Interviewer: The target is an ESAT-6-like protein from Chloroflexota, with this sequence: MTDEIRMDYGLMEDMSKTFQMSVEQLQDTLSAMQNVANELEDGALLGRGGDAFTEAIRNKLSPAISRLIEKFQELAEDVNKAMEDMRSADTSTERMY

The starting antibody Fv, numbered sequentially along each chain, is: VH: EVQLLESGGDLIQPGGSLRLSCAASGVTISSYIMSWVRQAPGKGLEWVSIIDVDGYISYADSVKGRFTISRDNSKNTLYLQMHSLRAEDTAVYYCARAKNYYSFDVWGKGTTVTVSS VL: DIVMTQSPSFLSASVGDRVTITCRASQGISKFLAWYQQKPGKAPKLLIQATASRQSGVPSRFSGSGSGTEFTLTISSLQPEDFATYYCQQALIIPLTFGQGTKVEIK

Predicted complex (target, then binder):
Amino acid sequence: MTDEIRMDYGLMEDMSKTFQMSVEQLQDTLSAMQNVANELEDGALLGRGGDAFTEAIRNKLSPAISRLIEKFQELAEDVNKAMEDMRSADTSTERMY
Amino acid sequence: EVQLLESGGDLIQPGGSLRLSCAASGVTISSYIMSWVRQAPGKGLEWVSIIDVDGYISYADSVKGRFTISRDNSKNTLYLQMHSLRAEDTAVYYCARAKNYYSFDVWGKGTTVTVSS
Amino acid sequence: DIVMTQSPSFLSASVGDRVTITCRASQGISKFLAWYQQKPGKAPKLLIQATASRQSGVPSRFSGSGSGTEFTLTISSLQPEDFATYYCQQALIIPLTFGQGTKVEIK
Repeated sequence: MTDEIRMDYGLMEDMSKTFQMSVEQLQDTLSAMQNVANELEDGALLGRGGDAFTEAIRNKLSPAISRLIEKFQELAEDVNKAMEDMRSADTSTERMY
Repeated sequence: EVQLLESGGDLIQPGGSLRLSCAASGVTISSYIMSWVRQAPGKGLEWVSIIDVDGYISYADSVKGRFTISRDNSKNTLYLQMHSLRAEDTAVYYCARAKNYYSFDVWGKGTTVTVSS
Repeated sequence: DIVMTQSPSFLSASVGDRVTITCRASQGISKFLAWYQQKPGKAPKLLIQATASRQSGVPSRFSGSGSGTEFTLTISSLQPEDFATYYCQQALIIPLTFGQGTKVEIK
């Protein structure tokens, strides 16, 4: 009982950490895309082609990355909530006397 | 010059329905992320709904299942269809455009929705 | 949801004062923070996006700084037209969330 429960908590902690690291990597990617768009607007690529490209970065690519960040944060929260529910059940058992 | 003009706000009883409109000029709204943001009397700003250029739509939890965002590209108009209105929906409703991702650089003047017995 | 907390909620200041408003995010948002100014009876106006990028036409006395979870808006020398309510907003993920606002009043 206890060893399997400890392994399950350990795996769930690892899952939560992995999702959170992915969020941080995606946030960095999002920042890099905004920097590229800013550099292109500042004169690196002017004209209708440049405007369409920076609009695609800002209005298409960046929102898609943001939805991934949101989804990974939800997954991390779901794992943490499941661990809290398991810990509450274990705590209730320990208080049985 | 980009301008957004909201209309359709009214005084209505709880459980009623309203449709808000946001007529845009100087911008093609299908090329931008568009949003509704509301402000209850004496309160702060609350995001309500968003529609992106690919048609992805999302809602605040407080309005999910009751409000529907849409746009009519031929009329260059954004809509918010509201059903099952509650007193807490009382607010000024703003139409807003996001150009630099989720930062709202253009706002309409707002339209007032009052939900009262 | 990312909770945005501003401080102070109210601020009384004189023309010429340096004013600082703090915004805290409940989790990291990198530099995806916007500041808005709202005058009574008017729509909000975007002042600063991406933490420190001033919008066109915004006076240079407005500046933003911060990263991660802590952000500031500074008005270096308050002018009569700056009496307004200021909101921060996280611009990273949906649901988009605003701070509760900071009302700046003339002393």

Designer: All structures and binding outcomes here come from computation, not experiment.

Interviewer: The first mutant combines heavy-chain S31Y with light-chain I93N. What do the original residues touch?

Designer: Ser31 forms a backbone hydrogen bond with target Asn59, and Ile93 rests against target Ile69 and Glu70. The mutant scores below the parent, the best design so far, and has no reliable docked structure. Asparagine may suit the greasy Ile69 poorly, though the bulky tyrosine could also be responsible.

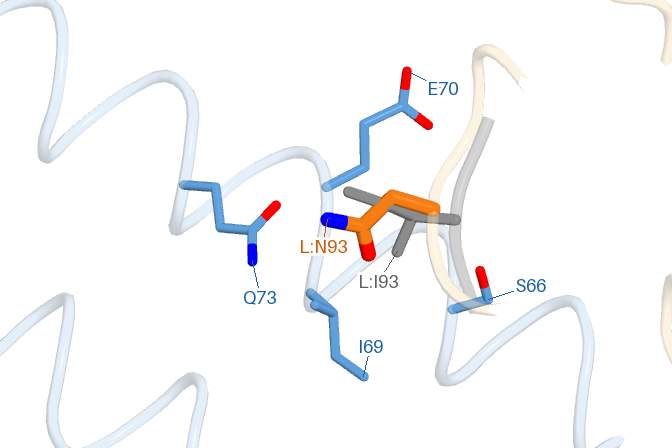
Light-chain I93N overlaid on the parent's pose near target Ile69 and Glu70, with the old side chain gray, the new one orange and target residues blue. Dashes in these pictures mark polar contacts in a single prediction; the text follows the consensus of the predictions, so the two can differ.

Interviewer: What about heavy-chain Y56V with light-chain Q27E/L92E?

Designer: Tyr56 lies against target Arg67, and light-chain Gln27 hydrogen-bonds to target Gln73. Leu92 contacts the target's Gln27 and makes a backbone hydrogen bond to its Ser66. The combination is predicted to be deleterious, and its placement is uncertain. Burying a charge where leucine sat could be costly, as could losing the aromatic ring.

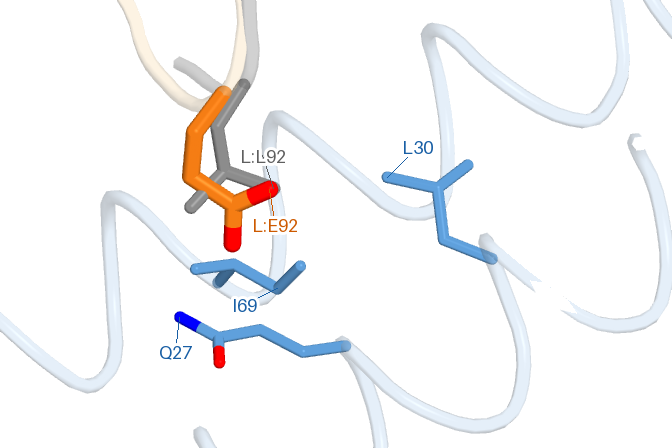
Light-chain L92E overlaid on the parent's pose, with target Gln27, Leu30 and Ile69.

Interviewer: And light-chain F32Y/L92I?

Designer: Phe32 covers target Leu30, Ser31 and Gln34, and Leu92 sits against target Gln27. These conservative substitutions are predicted to destabilize the complex. No trustworthy pose emerges, but a snug site might reject an added hydroxyl or a differently branched side chain.

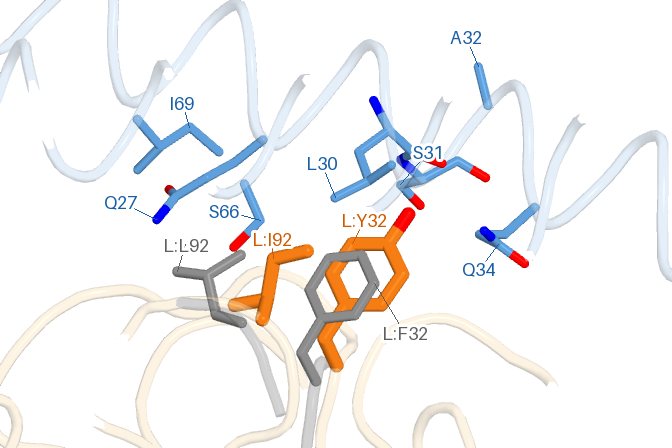
Light-chain F32Y/L92I near target Gln27, Leu30, Ser31 and Gln34.

Interviewer: How does heavy-chain I33N fare with light-chain I93R?

Designer: Ile33 grazes target Asn59 and Pro63, while Ile93 contacts target Ile69 and Glu70. The mutant scores below the parent. Arginine could in principle pair with Glu70, but the binding mode is unresolved. Losing hydrophobic surface at either position may matter more.

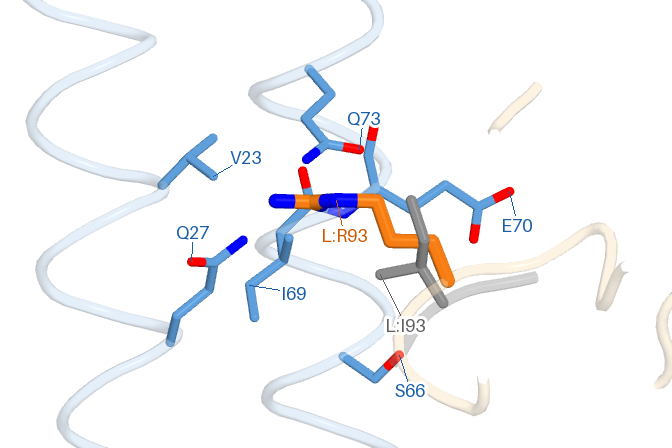
Light-chain I93R overlaid on the parent's pose, near target Ile69, Glu70 and Gln73.

Interviewer: Suppose heavy-chain I33F accompanies light-chain Q27S.

Designer: Ile33 has that faint contact with target Asn59 and Pro63, and light-chain Gln27 bonds to target Gln73. The predicted effect is deleterious, without a dependable pose. Serine may be too short to reach Gln73, or phenylalanine too large for its space.

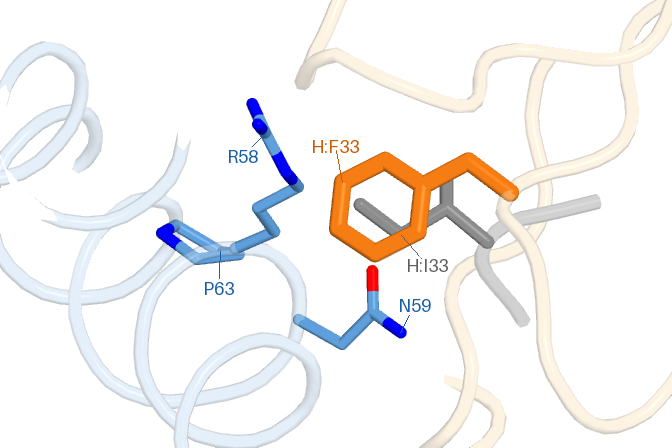
Heavy-chain I33F beside target Arg58, Asn59 and Pro63.

Interviewer: What happens with heavy-chain S31A/Y32D and light-chain F32L?

Designer: Heavy-chain Ser31 bonds through backbone to target Asn59, Tyr32 skims target Glu55 and Asn59, and light-chain Phe32 covers target Leu30, Ser31 and Gln34. This scores below the parent and cannot be placed with confidence. Aspartate might be repelled by Glu55, and leucine offers less surface than a ring. The starting design remains the parent.

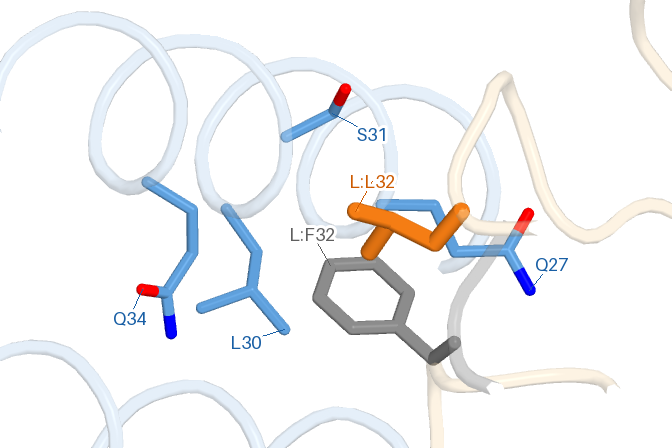
Light-chain F32L facing target Leu30, Ser31 and Gln34.

Interviewer: What about light-chain S30N/I94L?

Designer: Both residues are peripheral: Ser30 brushes target Gln27 and Ser31, and Ile94 brushes target Glu70. The pair is predicted to be beneficial and becomes the parent. Asn30 settles against target Gln27 and hydrogen-bonds to target Asp28, probably because its amide reaches farther than a hydroxyl. Leu94 makes a backbone hydrogen bond to Glu70, although that bond comes and goes between models. Either substitution could explain the gain.

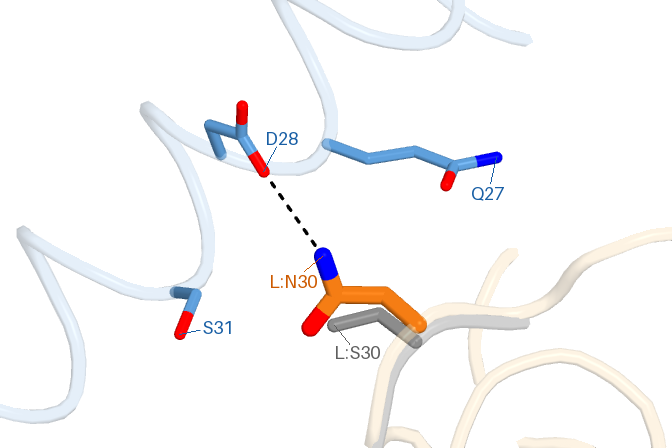
Light-chain S30N with target Gln27, Asp28 and Ser31.

Interviewer: On that parent, what does heavy-chain K99Y/N100D do?

Designer: Lys99 only grazes target Arg58 and Asn59, while Asn100 lies against Arg58 and hydrogen-bonds to it. The mutant scores above the parent and replaces it. Tyr99 leans on Arg58 and hydrogen-bonds to target Glu41. Asp100 forms a salt bridge with Arg58, and also contacts and hydrogen-bonds to target Gln34. Elsewhere, light-chain Lys31 gains hydrogen bonds to target Ser31 and Gln34. Removing a positive charge and adding a negative one plausibly suits the arginine, though the contributions cannot be separated.

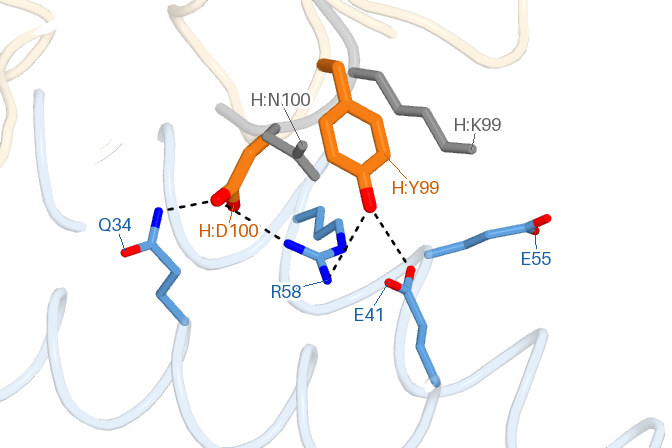
Heavy-chain K99Y/N100D among target Gln34, Glu41, Glu55 and Arg58.

Interviewer: Consider heavy-chain V53T/D54Y with light-chain L94F.

Designer: In the parent, Val53 rests on target Asn59 and Lys60, Asp54 just reaches Lys60, and Leu94 lightly touches target Glu70. The mutant scores far below the parent, with no credible pose. Threonine makes a nonpolar contact more polar, and tyrosine removes an acid near a lysine. Either might hurt, and the phenylalanine's part is unknown.

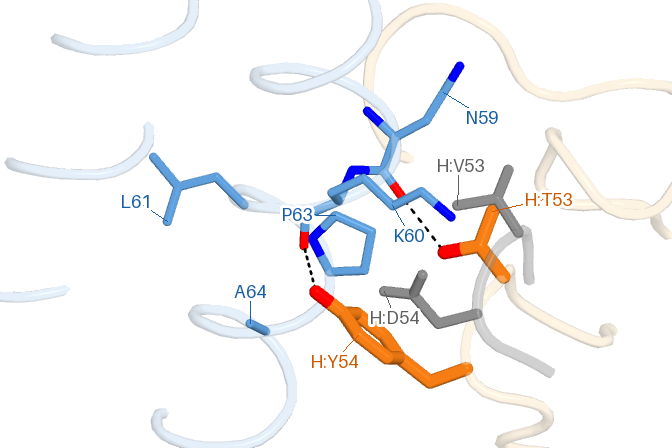
Heavy-chain V53T/D54Y near target Asn59, Lys60 and Pro63.

Interviewer: And heavy-chain Y56E with light-chain G28L?

Designer: Tyr56 lies against target Arg67, and Gly28 makes a backbone hydrogen bond to target Gln27. Together the substitutions are predicted to destabilize the complex severely. Glu56 hardly reaches Arg67 despite its opposite charge. Leu28 loses the hydrogen bond and only skims target Glu24 and Gln27. The arginine may prefer a ring here, and the loop may need glycine's flexibility.

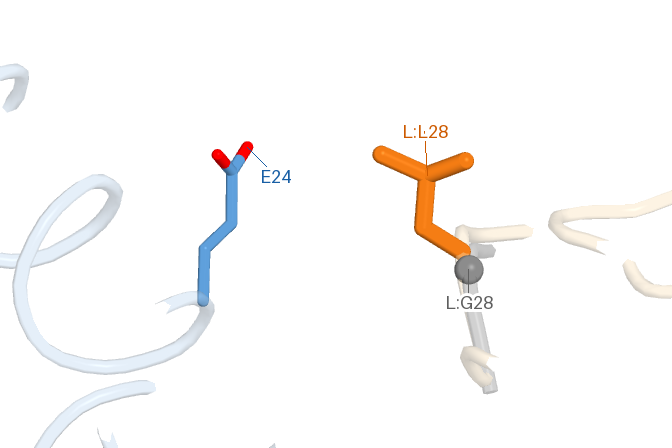
Light-chain G28L beside target Glu24.

Interviewer: How about heavy-chain Y99Q with light-chain G28D/L92F?

Designer: Tyr99 engages target Glu41 and Arg58, and Gly28 bonds to target Gln27. Leu92 contacts target Gln27 and Ile69, with its backbone bond to target Ser66. The prediction is strongly deleterious, and the docking is uncertain. Glutamine gives up the ring against Arg58, while both light-chain substitutions add bulk where room may be scarce.

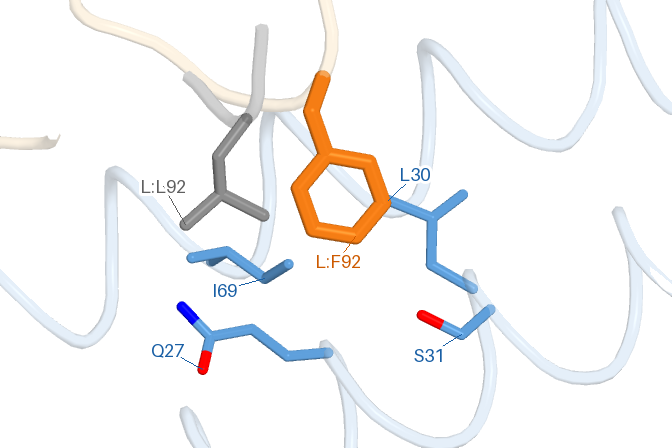
Light-chain L92F near target Gln27, Leu30 and Ile69.

Interviewer: What if light-chain L92F/I93Y is the whole change?

Designer: Leu92 and Ile93 both touch target Ile69, and reach target Gln27 and Glu70 respectively. This mutant falls far below the parent in score. Without a reliable pose I can only infer that this patch fits aliphatic side chains better than neighboring aromatic rings.

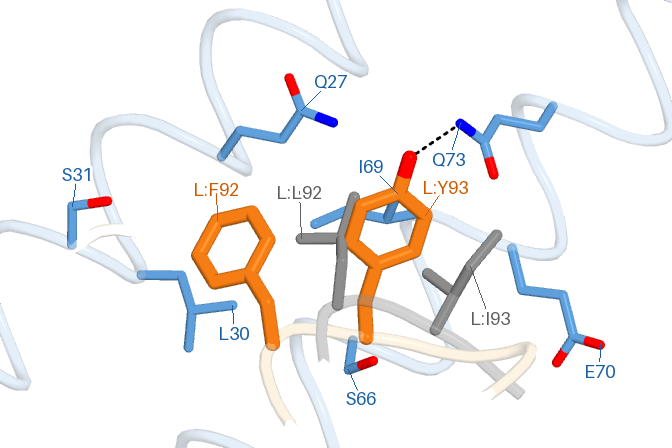
Light-chain L92F/I93Y near target Gln27, Ile69 and Glu70.

Interviewer: What does heavy-chain D100L/Y102F do?

Designer: Asp100 holds the salt bridge to target Arg58 and a hydrogen bond to target Gln34. Tyr102 grazes target Pro63 and Ser66. The pair is predicted to be deleterious. Leu100 still contacts Arg58 but makes neither polar interaction, and light-chain Lys31 also loses its bond to Gln34. Phe102 remains marginal, near Ser66, so the lost polar network is the likelier cause.

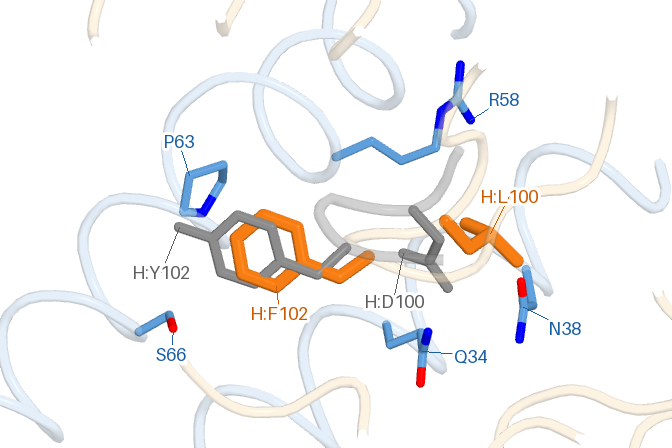
Heavy-chain D100L/Y102F with target Gln34, Arg58, Pro63 and Ser66.

Interviewer: And heavy-chain Y101F with light-chain L94W?

Designer: Tyr101 sits on target Leu30, Ser62 and Pro63, and Leu94 is at the edge of target Glu70. The change is predicted to be neutral, so the parent stays. Phe101 keeps those contacts and adds target Ser66, while Trp94 lies against Glu70 and makes a backbone hydrogen bond to it. The tyrosine hydroxyl seems dispensable, and position 94 apparently has room for bulk, unless opposing effects cancel.

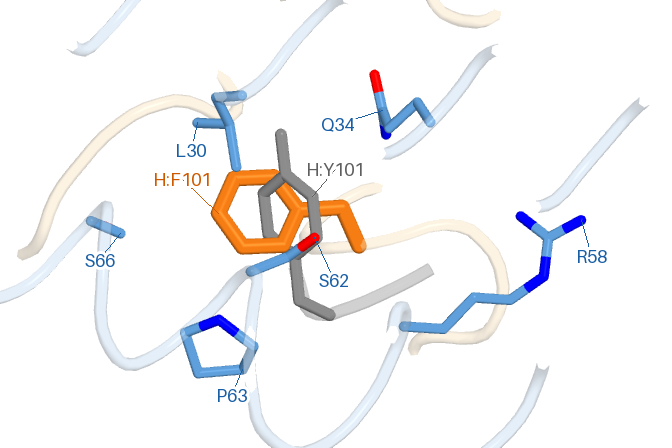
Heavy-chain Y101F against target Leu30, Ser62, Pro63 and Ser66.

Interviewer: What about heavy-chain D52L/Y101L/S103N?

Designer: Asp52 forms a salt bridge with target Arg67, Tyr101 sits on target Leu30, Ser62 and Pro63, and Ser103 has no consistent target contact. The mutant is predicted to stabilize the complex and is carried forward. Leu52 lies along Arg67, and heavy-chain Asp54 takes over the salt bridge. Leu101 keeps Ser62 and Pro63 and gains a backbone-to-backbone hydrogen bond with target Arg58. Asn103 still makes no lasting contact.

Heavy-chain Tyr99 gains contact with target Asn59 but loses its bond to target Glu41. Heavy-chain Ser31 and Val53 lose their interactions with Asn59. The smaller Leu101 may let the loop sit closer while Arg67 gains packing without losing a charge partner, but no single substitution can be credited.

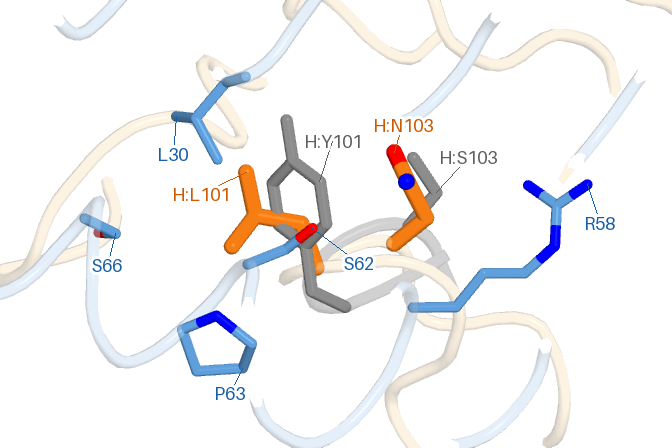
Heavy-chain Y101L/S103N with target Arg58, Ser62 and Pro63.

Interviewer: Which design is best overall?

Designer: That one, which scores far above the start, with a moderately confident predicted interface. It carries heavy-chain D52L/K99Y/N100D/Y101L/S103N and light-chain S30N/I94L: VH: EVQLLESGGDLIQPGGSLRLSCAASGVTISSYIMSWVRQAPGKGLEWVSIILVDGYISYADSVKGRFTISRDNSKNTLYLQMHSLRAEDTAVYYCARAYDLYNFDVWGKGTTVTVSS VL: DIVMTQSPSFLSASVGDRVTITCRASQGINKFLAWYQQKPGKAPKLLIQATASRQSGVPSRFSGSGSGTEFTLTISSLQPEDFATYYCQQALILPLTFGQGTKVEIK

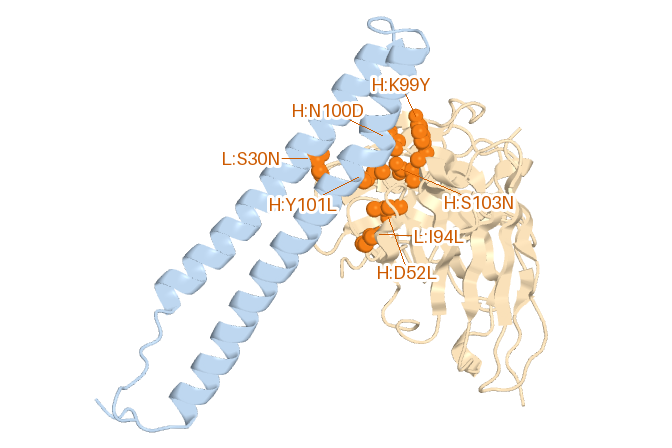
The final complex, with the target pale blue, the binder pale orange and side chains that differ from the start as orange spheres.

Interviewer: So what does this target want from a binder?

Designer: The predictions favor pairing its helical arginines with both an acid and a packing surface. Target Arg58 takes heavy-chain Asp100 and Tyr99, and target Arg67 takes heavy-chain Asp54, Leu52 and Tyr56. Nonpolar heavy-chain residues fill in nearby, with Leu101 and Ile33 on target Pro63 and Val53 on target Lys60.

On the light chain, they favor Phe32 over target Leu30, aliphatic Leu92 and Ile93 toward target Gln27 and Ile69, and glycine at 28. Polar light-chain residues line the rim: Gln27 for target Gln73, Asn30 for target Asp28, and Lys31 for target Gln34 and Asn35.

The predictions argue against polar or aromatic replacements at light-chain 92 and 93, added bulk at light-chain 28, and removing the ring at heavy-chain 56 or the acid at heavy-chain 100. Every mutant combines substitutions, so these position-by-position preferences remain inferences.